Interviewer: The target is the Enterococcus flagellar protein FliJ: MNDIDYDQKNYQFRMRIEQLQQDQLGIKKEQRQVEEQQDAFFYLQQKEQQAYEFVLNSCETEERAIYQDRGDESLHLAKKVQLELEEQQVELQKEYRSLLDQEESINAEQTSFWKQKEGESSGT

The starting binder is a nanobody: EVQLVESGGGVVQPGGSLRLSCVASRITSNLLIMAWYRQTPGNQRDWLATILLLGIAAYADSVKGRFTVSRDNAKNTVYLQMNSLRPEDTALYYCRDFVSNYWGQGTLVTVSS

Predicted complex (target, then binder):
Amino acid sequence: MNDIDYDQKNYQFRMRIEQLQQDQLGIKKEQRQVEEQQDAFFYLQQKEQQAYEFVLNSCETEERAIYQDRGDESLHLAKKVQLELEEQQVELQKEYRSLLDQEESINAEQTSFWKQKEGESSGT
Amino acid sequence: EVQLVESGGGVVQPGGSLRLSCVASRITSNLLIMAWYRQTPGNQRDWLATILLLGIAAYADSVKGRFTVSRDNAKNTVYLQMNSLRPEDTALYYCRDFVSNYWGQGTLVTVSS
Repeated sequence: MNDIDYDQKNYQFRMRIEQLQQDQLGIKKEQRQVEEQQDAFFYLQQKEQQAYEFVLNSCETEERAIYQDRGDESLHLAKKVQLELEEQQVELQKEYRSLLDQEESINAEQTSFWKQKEGESSGT
Repeated sequence: EVQLVESGGGVVQPGGSLRLSCVASRITSNLLIMAWYRQTPGNQRDWLATILLLGIAAYADSVKGRFTVSRDNAKNTVYLQMNSLRPEDTALYYCRDFVSNYWGQGTLVTVSS
């Protein structure tokens, strides 16, 4: 392998690693956005339940069943939304782990390339 | 089943304001949990705001203080009032009904001088 081919191979390793690191940062940004949405939704659910409690304490007897049903439905749907957001976090973490594993694989490939080059050139 | 149509997008100068609308039809639910997102080319959709049936709302930090979500339940419409617009707010804006997981087609907002 001549010096030009060697330099081109090292450049290709660097570009592959840089792309993976940019992808890793993108996943971290997505995780922060989902966490922000999870926190906001938890706040919203708590405030909505407090509002239903207030309405139930102040409504007429004839209206109570309606507001109870709406409050119960809201709680059920909130659990479904929380589960969806948790699933998004699980998928993002799996994707992040996959990108880390790919980087380790490239680093191992690069190490093997350096060891092969070292044996060819330093033995001269 | 829900069908959502966003409108109100357009071109506006920095510092300007726009009001987006999301009209729901074919309603099989109470639109209990509605949200706004935006997307720029090559990026994921960013969550902006969520509003619940009773009008309680929360916002992403990036738009808090500048954007206000509201709703008119009699019209099955959710609004996004956008003030102090910046070039980075240029995006395709979507509404979403979490219950049905339906999205609208989007309305384009362009902020440029």

Where does it sit?

Designer: On a helical surface running from target Glu30 to Gln88, with each chain numbered sequentially rather than by an antibody scheme. The binder's framework meets target Glu30 through Ala40, and CDR2 covers target Leu44, Lys47, Glu48 and Tyr52. CDR1 rests on target Phe41, Glu73 and Leu77, while CDR3 reaches target Leu77, Val81 and Glu84. All structures and binding outcomes here are computed, not measured.

Interviewer: With the starting design as the incumbent, what does A57D/F98L do?

Designer: Predicted binding is about the same, so neither substitution is kept. In CDR2, Asp57 only grazes target Tyr43 and Leu44, as alanine does. In CDR3, Leu98 takes over phenylalanine's contact with target Val81. Elsewhere, contacts from binder Gln44, Ala58 and Arg96 to target Glu30, Ala40 and Glu84, respectively, disappear.

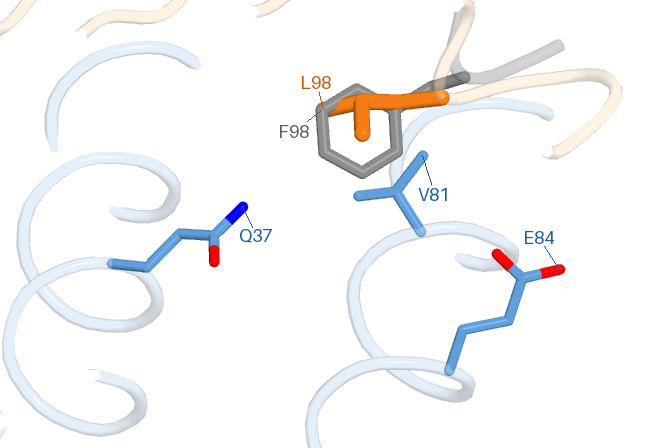
F98L, with the old side chain in gray, the new one in orange, and target Gln37, Val81 and Glu84 in blue. Throughout, dashed lines are the polar contacts of just the one model drawn; the text counts only contacts that most of the models share.

Interviewer: What about R96N in CDR3?

Designer: It is predicted to be neutral. Arginine's salt bridge to target Glu84 goes, and asparagine finds no lasting partner, suggesting the bridge contributes little.

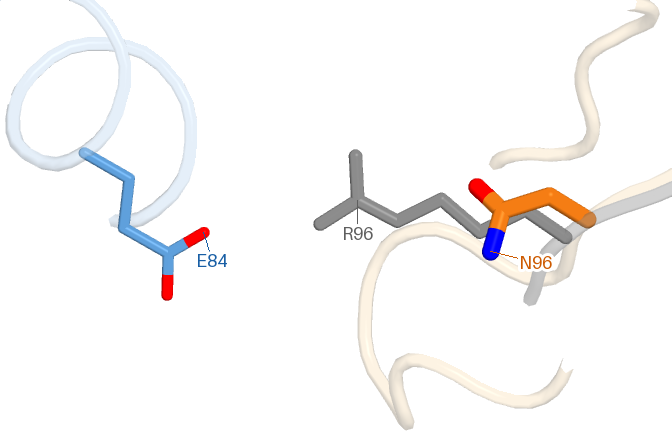
R96N beside target Glu84.

Interviewer: And L54F/Y59N, both in CDR2?

Designer: Computed binding goes down. In the incumbent, Leu54 lies against target Tyr52, while Tyr59 just brushes target Glu36. The new design has no reliable placement, and neither substitution can be singled out.

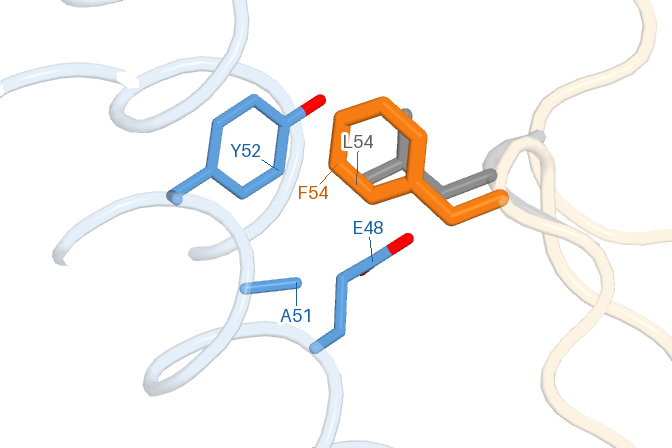
L54F with target Glu48, Ala51 and Tyr52.

Interviewer: How does A58Y fare?

Designer: Predicted binding is much weaker. The binder's small Ala58 nestles against target Ala40 and Leu44. A tyrosine ring probably lacks room there, though the resulting arrangement is uncertain.

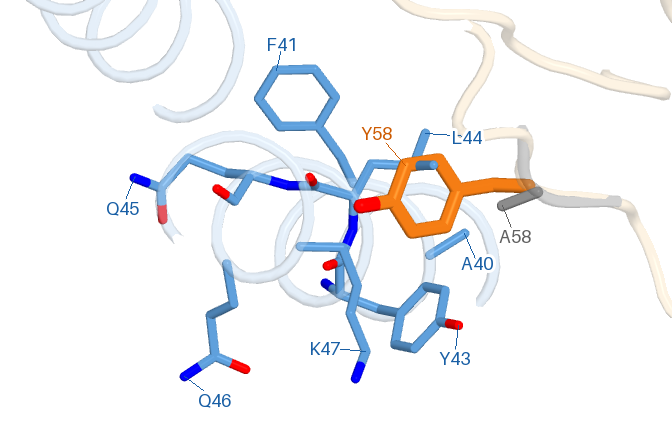
A58Y overlaid on the incumbent's pose, near target Ala40, Tyr43 and Leu44.

Interviewer: What happens with L52I/Y59D?

Designer: The pair is predicted to be deleterious. Binder Leu52 normally touches target Leu44 and Glu48. Isoleucine's different branching might spoil that fit, or Asp59 might repel target Glu36, but there is no dependable structure to decide.

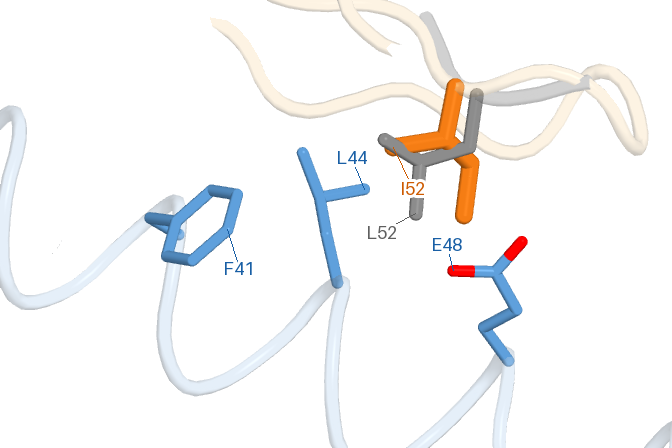
L52I among target Phe41, Leu44 and Glu48.

Interviewer: And R96S?

Designer: Computed binding holds steady, and the incumbent stays. Serine gives up the salt bridge to target Glu84, and binder Gln44 loses its hydrogen bond to target Glu30. Both links, at opposite ends of the site, appear dispensable.

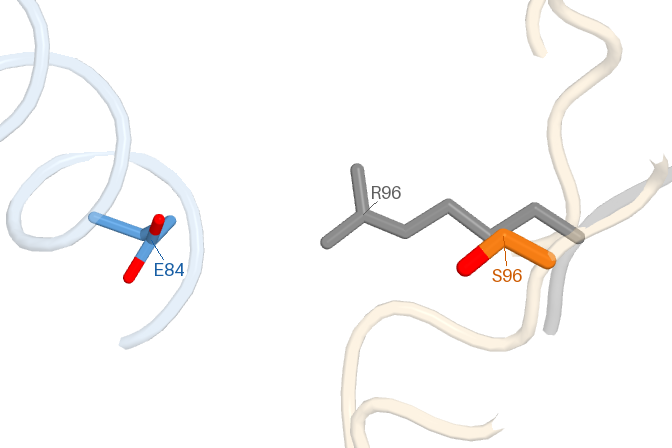
R96S beside target Glu84.

Interviewer: What does I56R do in CDR2?

Designer: It weakens predicted binding. Binder Ile56 lies across target Leu44, Lys47 and Glu48, whose side chains all offer nonpolar carbon. Arginine could pair with the glutamate, yet no clear pose emerges, so hydrophobic packing may matter more here.

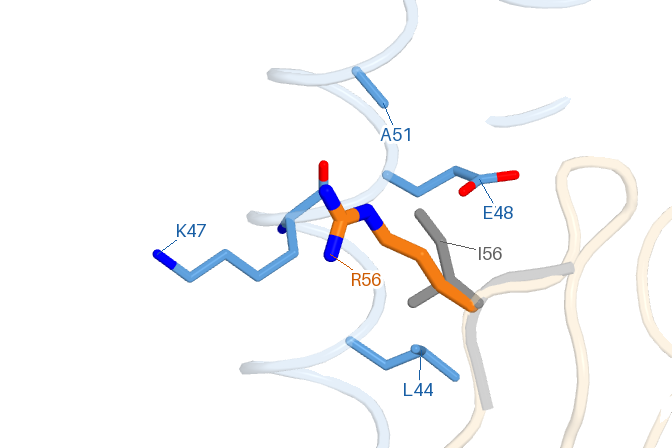
I56R with target Leu44, Lys47, Glu48 and Ala51.

Interviewer: How about L52H?

Designer: Computed binding drops sharply, leaving the binder's position unresolved. Histidine is flatter and more polar than leucine, and probably a poor replacement against target Leu44 and the stem of Glu48.

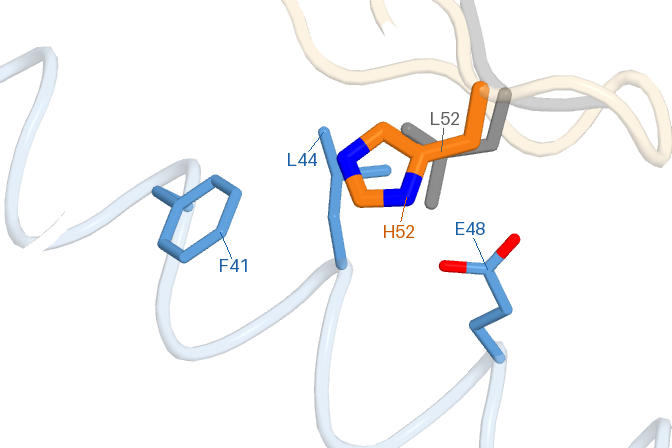
L52H among target Phe41, Leu44 and Glu48.

Interviewer: And L32A/A58P, spanning CDR1 and CDR2?

Designer: Predicted binding is far weaker, with no trustworthy pose. Shortening binder Leu32 could remove its contacts with target Glu73 and Leu77, while proline could distort the binder's backbone beside target Ala40 and Leu44. Either could be responsible.

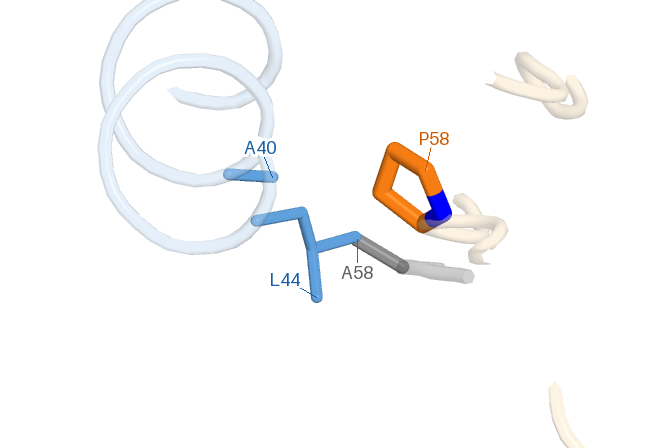
A58P beside target Ala40 and Leu44.

Interviewer: What about A57L alone?

Designer: It is predicted to be strongly deleterious, and the binder cannot be placed reliably. Alanine's glancing contacts with target Tyr43 and Leu44 don't explain this, especially as aspartate is tolerated in A57D/F98L.

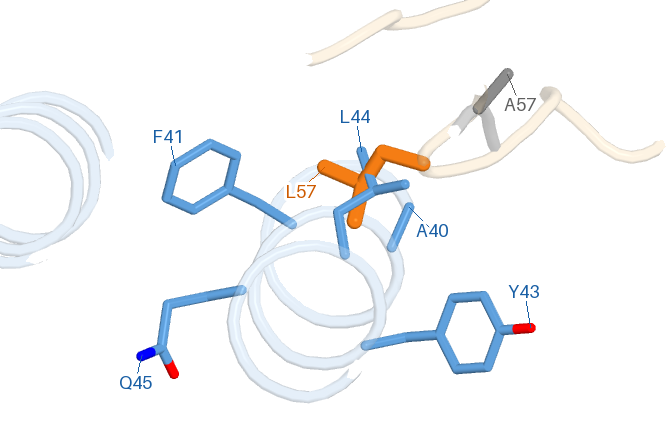
A57L overlaid on the incumbent's pose, near target Tyr43 and Leu44.

Interviewer: What comes of L54R?

Designer: Computed binding goes down steeply. Leucine's nonpolar contact with target Tyr52 seems hard to replace with a long, charged side chain, even with target Glu48 nearby. The new geometry is too uncertain to say more.

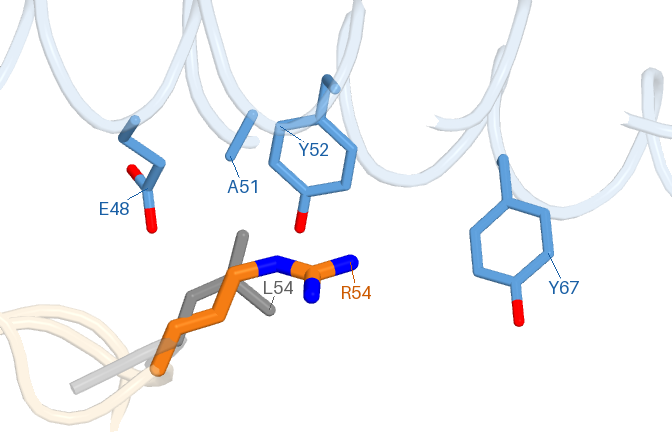
L54R with target Glu48, Ala51 and Tyr52.

Interviewer: And T50R?

Designer: Predicted binding is much weaker, without a settled pose. The compact Thr50 of CDR2 sits against target Leu44, where arginine would plausibly crowd the interface and bury a charge.

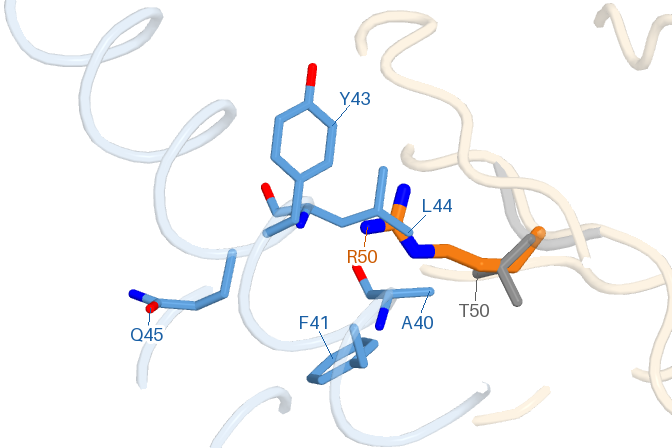
T50R overlaid on the incumbent's pose, near target Ala40, Phe41 and Leu44.

Interviewer: How does I56F/N101Q fare?

Designer: Predicted binding is stronger, and this design becomes the incumbent. Phe56 keeps isoleucine's contacts with target Lys47 and Glu48 but trades Leu44 for Ala51. The backbones of binder Leu53 and Leu54 now hydrogen-bond to target Glu48, and Leu54 also presses against it. In CDR3, Gln101 skims target Glu84, where asparagine has no lasting contact. The ring may seat CDR2 better, but the substitutions' contributions can't be separated.

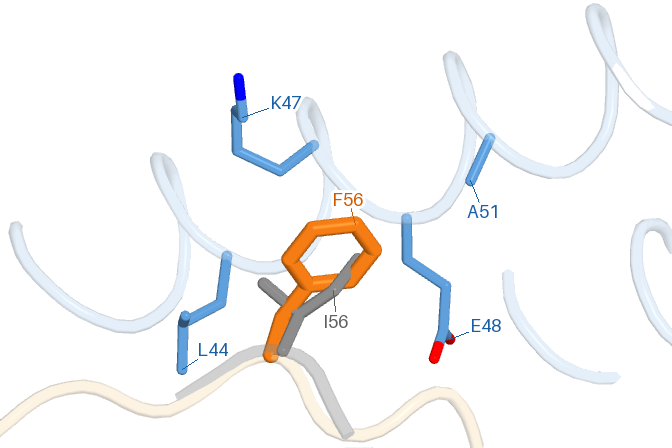
I56F with target Leu44, Lys47, Glu48 and Ala51.

Interviewer: From there, what does L54R/A58V do?

Designer: Computed binding falls a long way, and the binder adopts a different pose. Arg54 forms a salt bridge with target Glu30, far from leucine's partners Glu48 and Tyr52. Val58 meets target Val81 instead of Ala40 and Leu44. The new bridge apparently cannot make up for displacing CDR2.

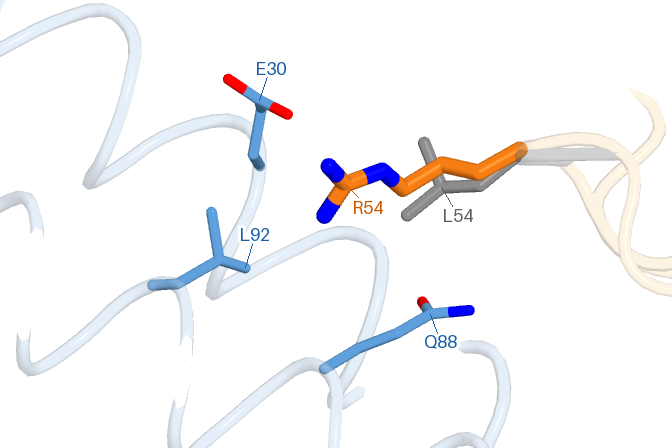
L54R, with the old binder overlaid on the new pose, near target Glu30, Gln88 and Leu92.

Interviewer: And F98L by itself?

Designer: It is predicted to be beneficial and joins I56F/N101Q in the incumbent. Leucine retains the contact with target Val81, and binder Gln101 now settles against target Glu84, perhaps helped by the smaller side chain at 98. The neutral result for A57D/F98L could reflect either a cost from Asp57 or the absence of I56F/N101Q.

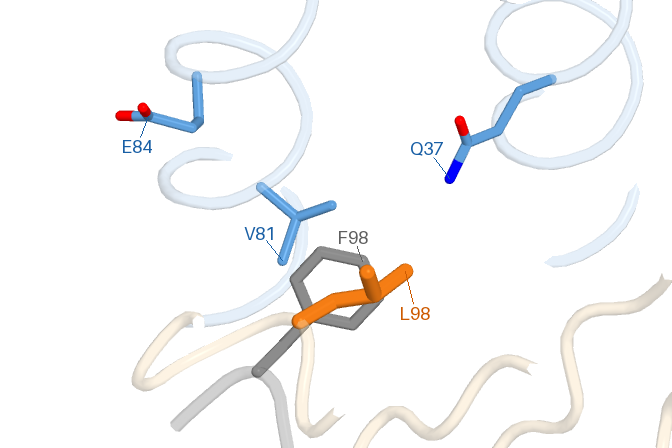
F98L with target Gln37, Val81 and Glu84.

Interviewer: What about L98I?

Designer: Predicted binding is far weaker. Isoleucine still touches target Val81, but binder Gln101 loses its packing against target Glu84. Branching closer to the backbone may disturb CDR3, although that lost contact hardly explains so large an effect.

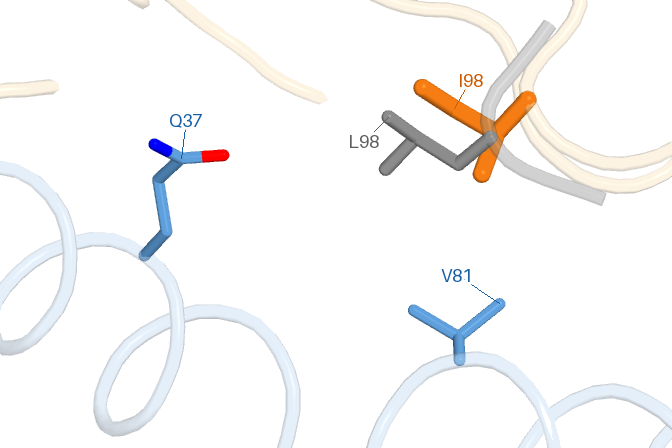
L98I beside target Gln37 and Val81.

Interviewer: What happens with L52Y/F56Q?

Designer: Computed binding goes down greatly, and no convincing pose remains. Tyrosine may be too bulky for leucine's place against target Leu44 and Glu48, while glutamine removes the ring covering target Lys47, Glu48 and Ala51.

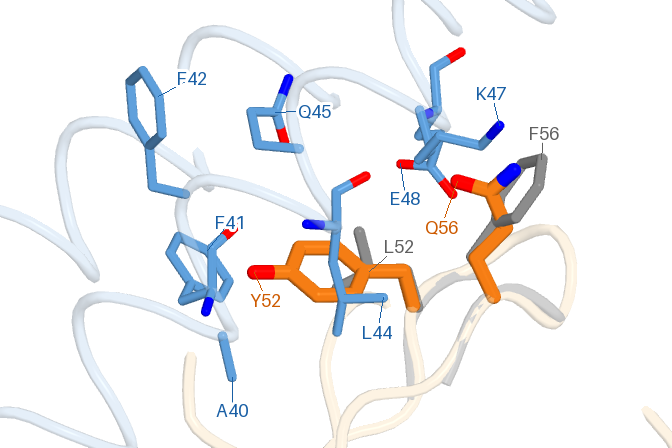
L52Y/F56Q overlaid on the incumbent's pose, near target Leu44, Lys47 and Glu48.

Interviewer: And F56L/A57N?

Designer: Together they are predicted to be highly deleterious. Leucine may cover target Lys47, Glu48 and Ala51 less well than phenylalanine, or asparagine may fit poorly beside target Leu44. With the placement uncertain, both remain conjecture.

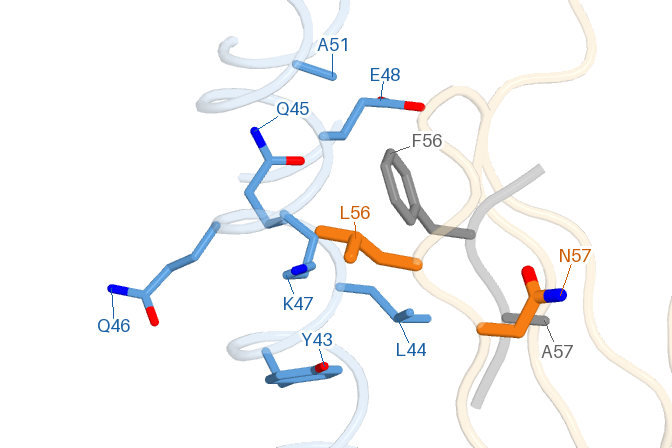
F56L/A57N overlaid on the incumbent's pose, near target Leu44, Lys47, Glu48 and Ala51.

Interviewer: How about L52Y/F56I?

Designer: Predicted binding is much weaker, and the pose shifts. Tyr52 keeps target Glu48 but loses Leu44, while Ile56 keeps target Ala51 but loses Lys47 and Glu48. Together they seem to loosen CDR2's fit along the helix.

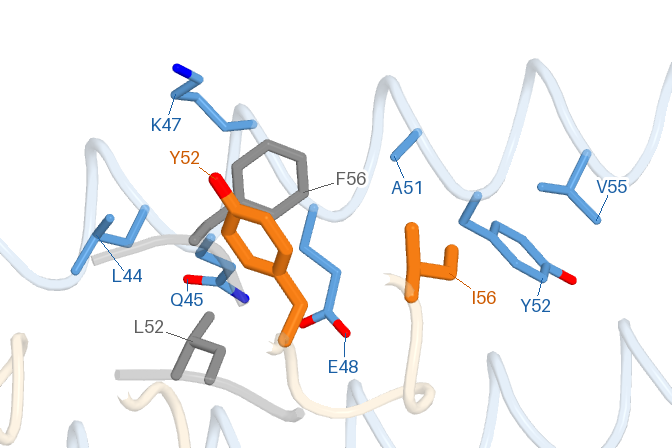
L52Y/F56I with target Leu44, Lys47, Glu48 and Ala51.

Interviewer: Which design is best overall?

Designer: The one carrying I56F/F98L/N101Q: EVQLVESGGGVVQPGGSLRLSCVASRITSNLLIMAWYRQTPGNQRDWLATILLLGFAAYADSVKGRFTVSRDNAKNTVYLQMNSLRPEDTALYYCRDLVSQYWGQGTLVTVSS

Its predicted binding is far stronger than the starting design's, with moderate confidence in the modelled interface.

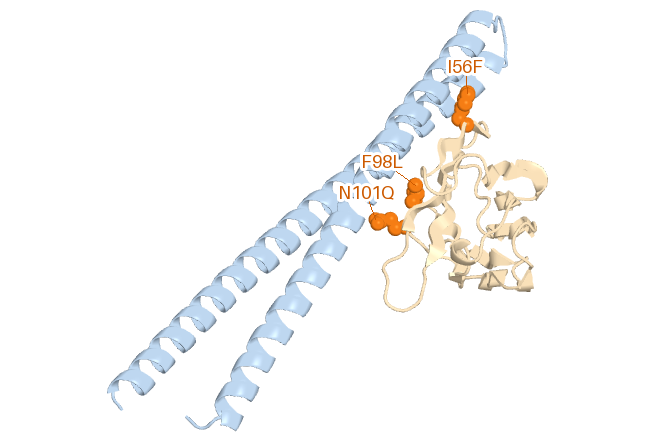
The final complex, with the target in pale blue, the binder in pale orange and the I56F/F98L/N101Q side chains as orange spheres.

Interviewer: So what does this target want from a binder?

Designer: The predictions favor a closely fitting, largely nonpolar CDR2 over target Ala40 through Tyr52. That means compact Thr50 and Ala58, leucines at 52 and 54, Phe56, and backbone hydrogen bonds to target Glu48. In CDR3 they favor Leu98 against target Val81, accompanied by Gln101 against target Glu84, while binder Arg96's salt bridge appears optional.

Binder Ile33, Trp47 and Val99 add packing, and Tyr37 and Asp46 hydrogen-bond to target Gln37 and Gln33, though no substitution tests them.

The predictions argue against arginine at binder positions 50, 54 and 56, despite the target's many glutamates. They also disfavor histidine at 52, leucine at 57, tyrosine at 58 and isoleucine at 98. On this surface, side-chain shape seems to count for more than opposite charge.